The target was a DUF721 domain-containing protein from Candidatus Amoebophilus. Its site was mostly helical, with a nonpolar stretch flanked by arginines on one side and a glutamate on the other. The binder was a nanobody, numbered sequentially rather than by an antibody scheme.

Target sequence: MYHREPTAINQLVKKLIEQSPHRHKLEEASIIDAWYRIMPTIVKRRTEQIYVRQNKVFVKLNSAPLRQELQNTKHQILKMLQPYVIDYTIVDILFTV

Starting nanobody: EVQLVESGGGLVQTGGSLRLSCTASGSISSFHLMGWYRQVPGTQYELVAGIISPDDIDYEDSVKGRFTISRDNAKNTLYLQMNSLKPEDTGMYYCAGFNLWTMRSSWGQGTQVTVSS

Computed backbone of the complex, before any changes:
């Protein structure tokens, strides 16, 4: 008894979902929301841009001293951001001015 | 656990000045960011002034040019010099510090500032 067609359709649908940019956009949005939820007002006001690319978070700041402090603590920041995503590993966070 | 205690609030007439102090029970060097916040009861907390470094300070637009935040690590104290006070500056003023290593904040109990017409 071959149910190959139903199985093949299920495999195709799963593959399309796994390759969908919408899945990644939901997780990326959660990371950005987490940044604004966990950071103090001073950091939020200095955040010019935040986006996610290839499992990395990019944060542009308009304060060089703040960038330096955040860079020095980036591993703790990564640890605090990770629980806000489900099937997504944040591999790095990069701070620029 | 570093505790913060504010002082220097009080009643002052419009155009007057006050200097707020915030003294820490431990070293304030453990805070990477510090600031003064204010609240009128029933409203949200507003950042009045935040300090990242002596040359990197953020003021609320309505206080810029009138208020000066400063941090003295040797005296373990954060200051807010408030000049040209207005009735709308009335509120409870809180000192806060943020440790980027622990991602935790510490807040004082607040000091009341009241500016009469």

All structures and outcomes here were model predictions, untested by experiment. Each variant carried swaps in the binder and was compared with the parent, the best design up to that point.

## Variant 1

The swaps were isoleucine 51 to valine, isoleucine 52 to arginine and phenylalanine 98 to tryptophan. Ile51 had grazed the target's Ile42, Ile52 had packed against Ile42, Pro65 and Leu66, and Phe98 against Pro40. Predicted binding was greatly weakened. No reliable pose emerged, perhaps because arginine brought charge into a nonpolar patch.

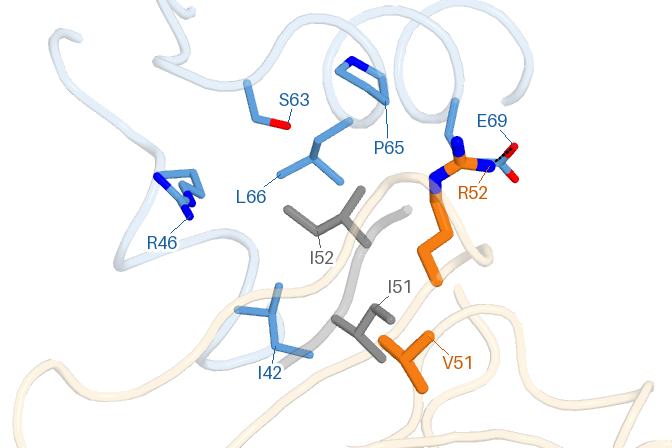
Isoleucine 52 to arginine and isoleucine 51 to valine near Ile42, Pro65 and Leu66, with old side chains gray, new ones orange and target residues blue. Here and below, any dashes link polar atoms that lie close in one sampled model; a bond that most other predictions lack is treated as absent in the text.

## Variant 2

Leucine 33, which rested on the target's Ile42, went to glutamine, and glycine 50, which brushed it, to threonine. This made a far poorer predicted binder, without a dependable pose. Polarity or crowding beside Ile42 may have been responsible.

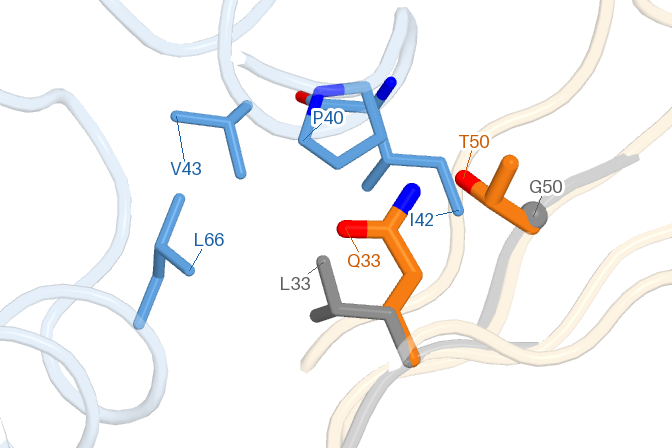
Leucine 33 to glutamine and glycine 50 to threonine near Pro40 and Ile42, overlaid on the parent's pose.

## Variant 3

Isoleucine 52 went to glycine and leucine 100 to proline. The first had covered the target's Ile42, Pro65 and Leu66, the second Glu69 and Leu70. Modelled binding went down sharply, and the pose became uncertain. Both swaps probably removed packing and disturbed their loops.

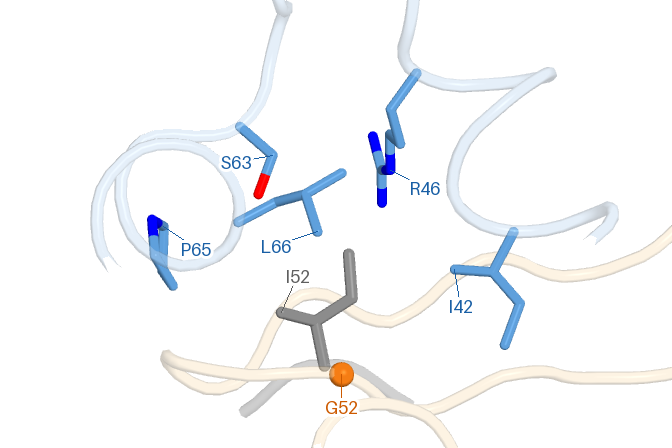
Isoleucine 52 to glycine near Ile42, Pro65 and Leu66, overlaid on the parent's pose.

## Variant 4

Aspartate 56 went to histidine and leucine 100 to asparagine. Asp56 had made a salt bridge to the target's Arg46, a hydrogen bond to Ser63 and contact with Pro65; Leu100 had lain against Glu69 and Leu70. The variant was predicted to be much inferior. It had no trustworthy pose, plausibly from losing both a charge pair and a nonpolar contact.

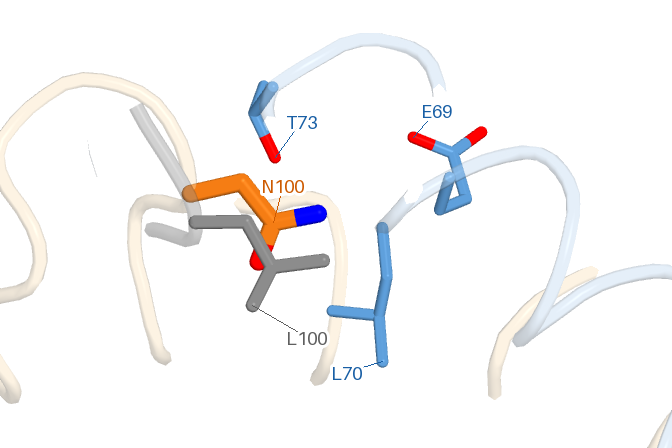
Leucine 100 to asparagine near Glu69, Leu70 and Thr73.

## Variant 5

Histidine 32, in CDR1 and only just reaching the target's Glu69, went to phenylalanine. Predicted binding was greatly enhanced, and this became the parent. Phe32 packed against Pro65, Leu66 and Glu69, suggesting that a nonpolar ring suited that helix face. The binder's Ile52 also reached Arg46, Leu100 reached Thr73, and Trp101 hydrogen-bonded to Glu69.

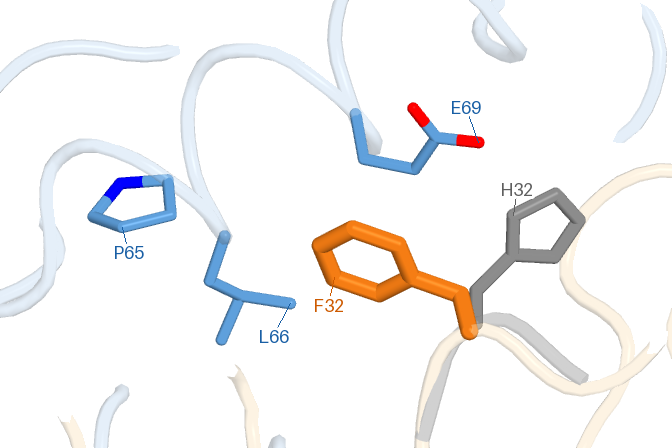
Histidine 32 to phenylalanine beside Pro65, Leu66 and Glu69.

## Variant 6

In CDR3, leucine 100 went to phenylalanine and tryptophan 101 to arginine. Leu100 had touched the target's Glu69, Leu70 and Thr73; Trp101 had bonded to Glu69 and leaned on Asn72 and Thr73. The pair was beneficial for predicted binding and was carried forward. Phe100 kept leucine's contacts and added Val43 and Leu66, while Arg101 only skimmed Thr73 and Gln76. The broader ring was the likelier contributor, though neither swap was isolated.

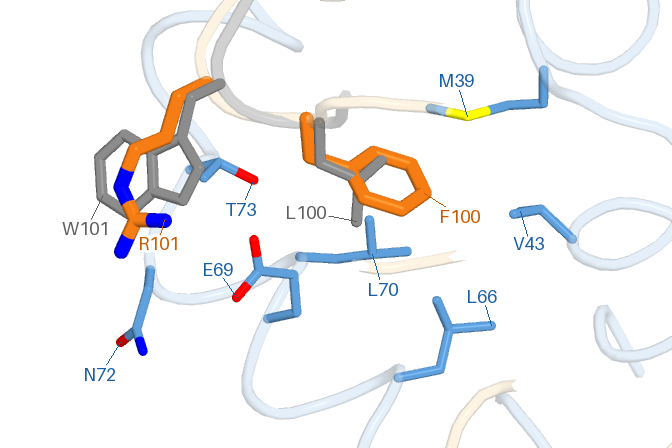
Leucine 100 to phenylalanine and tryptophan 101 to arginine near Val43, Leu66, Leu70 and Thr73.

## Variant 7

The swaps were glycine 50 to phenylalanine, aspartate 56 to tyrosine and arginine 101 to asparagine. Asp56 had bonded to the target's Arg46 and Ser63; Gly50 had lightly touched Ile42, and Arg101 Thr73 and Gln76. Computed binding was severely weakened, leaving no credible pose. Crowding at 50 and the lost charge at 56 were both possible causes.

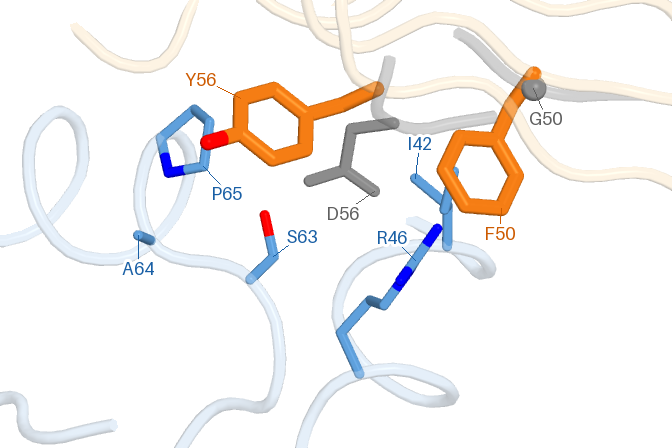
Aspartate 56 to tyrosine and glycine 50 to phenylalanine near Ile42, Arg46 and Ser63, overlaid on the parent's pose.

## Variant 8

Leucine 33 went to isoleucine, tyrosine 59 to leucine and phenylalanine 98 to histidine. Leu33 had sat against the target's Pro40 and Ile42, and Phe98 against Pro40; Tyr59 had no stable contact. The result was a better predicted binder and the new parent. Ile33 and His98 kept the same partners and Leu59 grazed Arg45, so the contacts did not explain the gain.

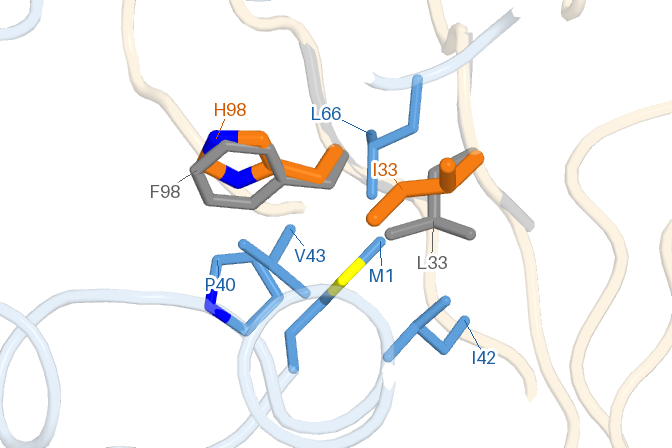
Leucine 33 to isoleucine and phenylalanine 98 to histidine near Pro40 and Ile42.

## Variant 9

Isoleucine 52, packed against the target's Ile42, Arg46 and Leu66, went to tyrosine, and isoleucine 57, just touching Arg46, to aspartate. Predicted binding fell steeply. Tyr52 kept Ile42 and hydrogen-bonded to Arg46 but left Leu66, and Asp57 added little. The binder's Asp56 and Asp58 lost their salt bridges to Arg46, and Asp56 its bond to Ser63. A new bridge from its Glu60 to the target's Arg45 apparently could not compensate.

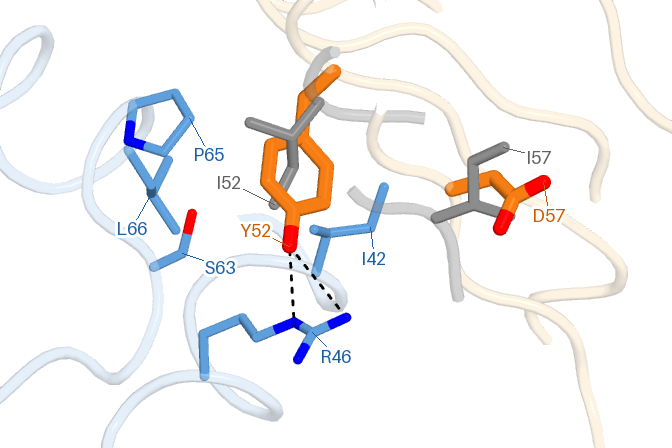
Isoleucine 52 to tyrosine and isoleucine 57 to aspartate near Ile42, Arg46 and Leu66.

## Variant 10

The swaps were isoleucine 33 to histidine, methionine 34 to tyrosine and phenylalanine 100 to valine. Ile33 had met the target's Pro40 and Ile42, Met34 had brushed Ile42, and Phe100 had spanned Val43, Leu66, Glu69, Leu70 and Thr73. This variant was expected to be far inferior and had no reliable pose. Histidine was perhaps too polar, and valine too short.

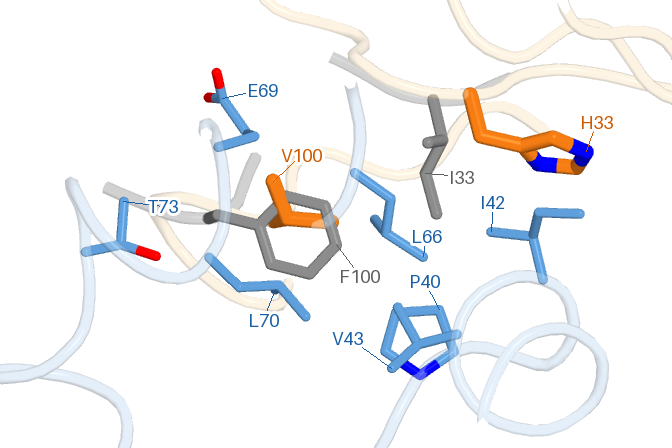
Phenylalanine 100 to valine and isoleucine 33 to histidine near Ile42, Val43, Leu66 and Leu70.

## Variant 11

Phenylalanine 32 went to arginine, isoleucine 57 to phenylalanine and glycine 97 to alanine. Phe32 had covered the target's Pro65, Leu66 and Glu69, Ile57 had grazed Arg46, and Gly97 had no steady partner. Modelled binding was greatly diminished. Arg32 kept only Glu69, without a salt bridge, and the binder's Phe100 also left Leu66. Uncovering Leu66 probably outweighed Phe57's backbone hydrogen bond to Arg46.

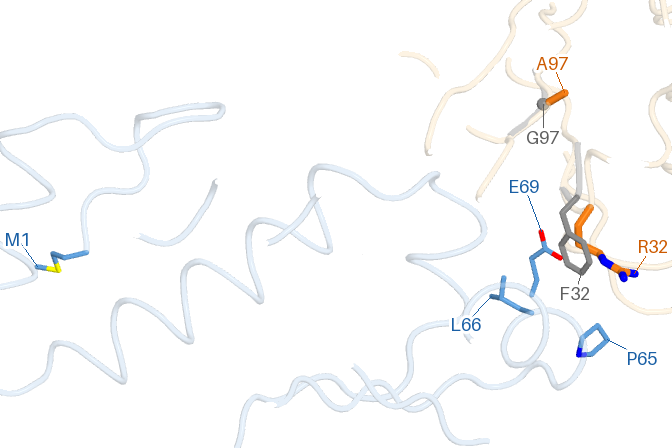
Phenylalanine 32 to arginine and glycine 97 to alanine, with Pro65, Leu66 and Glu69.

## Variant 12

Aspartate 58, salt-bridged to the target's Arg46, went to glutamate, and phenylalanine 100, stretching from Val43 to Thr73, to methionine. The pair was detrimental to predicted binding. Glu58 kept the bridge and touched Ile42. Met100 met Pro40 and Leu70 and made a backbone hydrogen bond to Thr73, but missed Val43, Leu66 and Glu69, suggesting that a flexible chain replaced the ring poorly.

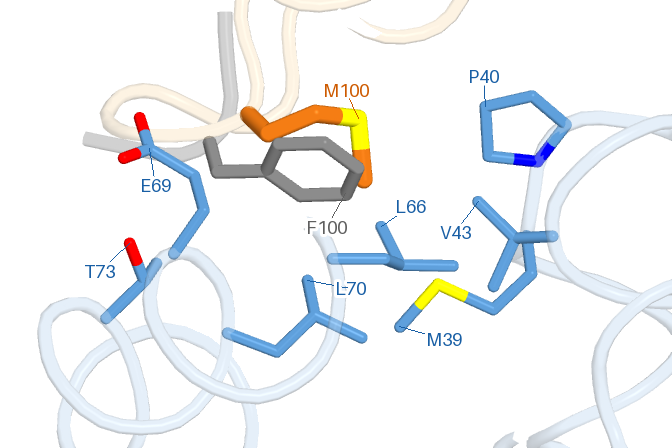
Phenylalanine 100 to methionine near Pro40, Val43, Leu66 and Leu70.

## Variant 13

Phenylalanine 32, lying against the target's Pro65, Leu66 and Glu69, went to tyrosine. Predicted binding was essentially unchanged, and the parent stayed. Tyr32 still packed on Pro65 and Glu69, and its new hydrogen bond to the Pro65 backbone may have offset the lost Leu66 contact.

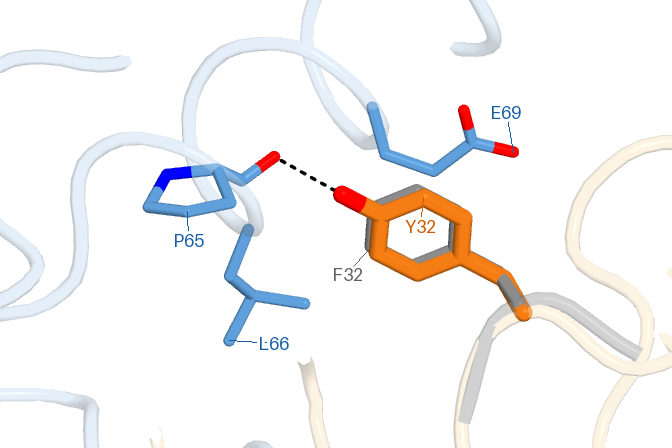
Phenylalanine 32 to tyrosine beside Pro65, Leu66 and Glu69.

## Variant 14

Isoleucine 33, in contact with the target's Pro40 and Ile42, went to methionine. This alone made a much poorer predicted binder. Met33 kept both partners and added Val43, but the binder's Ile52 lost Ile42, Arg46 and Leu66. The longer chain seemed to gain its contact at a neighbour's expense.

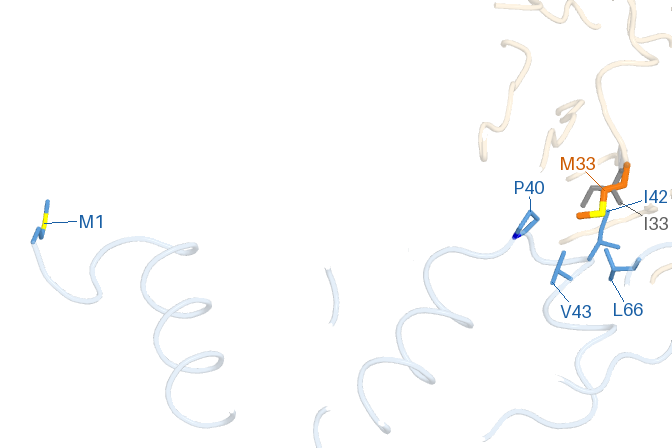
Isoleucine 33 to methionine near Pro40, Ile42 and Val43.

## Variant 15

The swaps were phenylalanine 32 to tyrosine, phenylalanine 100 to leucine and arginine 101 to methionine. The two rings had shared the target's Leu66 and Glu69, while Arg101 by now packed against Thr73 and made a backbone hydrogen bond to Gln76. Computed binding dropped sharply. Tyr32 again bonded to Pro65, Leu100 kept only Glu69 and a backbone bond to Thr73, and Met101 made glancing contact. Since tyrosine alone had been neutral, the CDR3 swaps were the likelier cause.

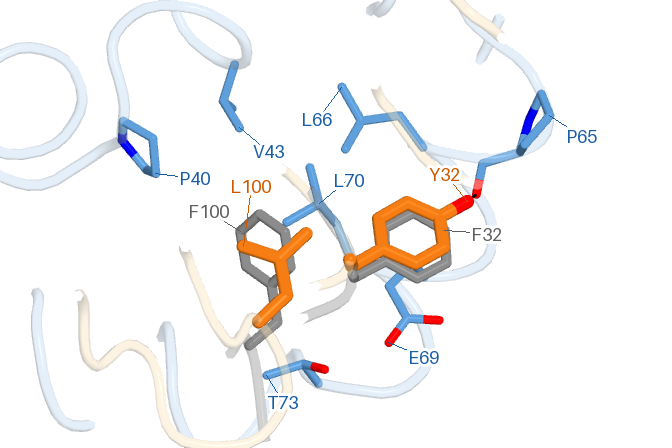
Phenylalanine 100 to leucine and phenylalanine 32 to tyrosine near Pro65, Leu66, Glu69 and Thr73.

## Variant 16

Glycine 50 went to arginine, phenylalanine 100 to threonine and methionine 103 to glycine. Gly50 had skimmed the target's Ile42, Phe100 had covered the patch around Leu70, and Met103 had contacted Met39, Gln76, Ile77 and Met80. The variant was predicted to be far inferior, with an unresolved pose. It had shed two large nonpolar side chains and possibly crowded Ile42.

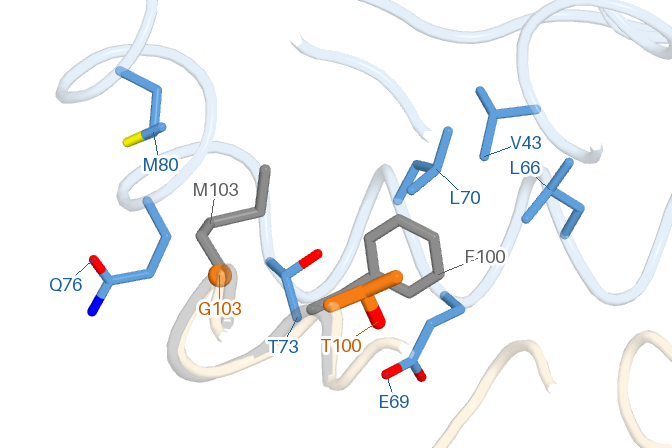
Phenylalanine 100 to threonine and methionine 103 to glycine near Leu70, Gln76 and Met80, overlaid on the parent's pose.

## Variant 17

Phenylalanine 100 went to leucine and methionine 103 to valine. Between them they had covered the target's Val43, Leu66 and Leu70 and the patch from Met39 to Met80. Predicted binding was much diminished. Leu100 touched Pro40, Glu69, Leu70 and Thr73 but missed Val43 and Leu66, and Val103 kept only Met80. Both were probably too small.

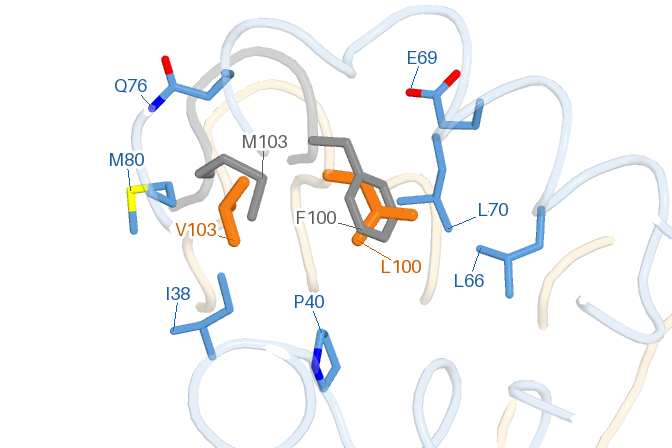
Phenylalanine 100 to leucine and methionine 103 to valine near Leu66, Leu70 and Met80.

## Variant 18

The swaps were glycine 50 to leucine, isoleucine 51 to alanine and phenylalanine 100 to leucine. The first two had lightly touched the target's Ile42, and Phe100 had bridged Val43 and the helix carrying Leu70. The set was strongly detrimental to modelled binding and gave no dependable pose. Added bulk at 50 may have compounded the loss of the ring.

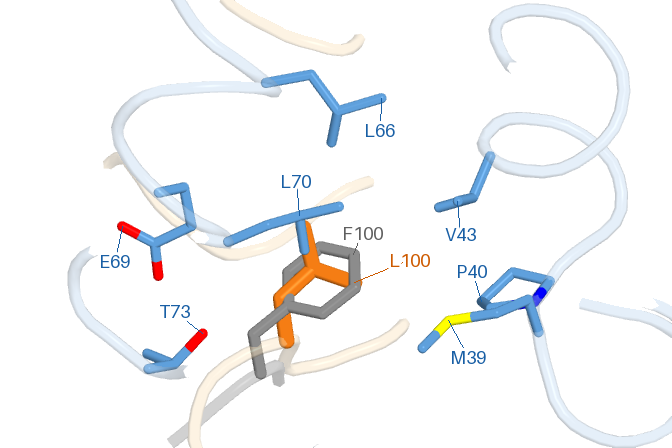
Phenylalanine 100 to leucine near Val43, Leu66 and Leu70, overlaid on the parent's pose.

## The resulting design

Variant 8 was the best overall, with a confidently modelled interface and far better predicted binding than the start. It carried Phe32, Ile33, Leu59, His98, Phe100 and Arg101.

Final nanobody: EVQLVESGGGLVQTGGSLRLSCTASGSISSFFIMGWYRQVPGTQYELVAGIISPDDIDLEDSVKGRFTISRDNAKNTLYLQMNSLKPEDTGMYYCAGHNFRTMRSSWGQGTQVTVSS

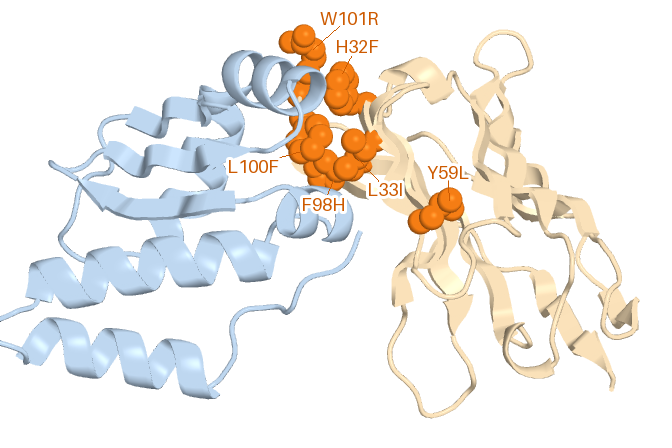
The final complex, with the target pale blue, the binder pale orange and side chains differing from the start as orange spheres.

The predictions favored broad nonpolar coverage from the binder: phenylalanine or tyrosine at 32 over the target's Pro65 and Glu69, phenylalanine at 100 across Val43, Leu66 and Leu70, and methionine at 103 reaching Met39, Ile77 and Met80. Around the target's Ile42 they favored compact aliphatic residues, namely the binder's Ile33, Ile52 and framework Leu47. At the polar edge they favored the binder's Asp56 and Asp58 facing Arg46, with Asp56 also bonding to Ser63.

They argued against methionine at 33, the one harmful swap tested alone. Less certainly, because other swaps came along, they disfavored enlarging Gly50, replacing Ile52 or Asp56, putting polar residues at 33 or arginine at 32, and shrinking Phe100 or Met103. An extra contact was poor value when existing packing was lost with it.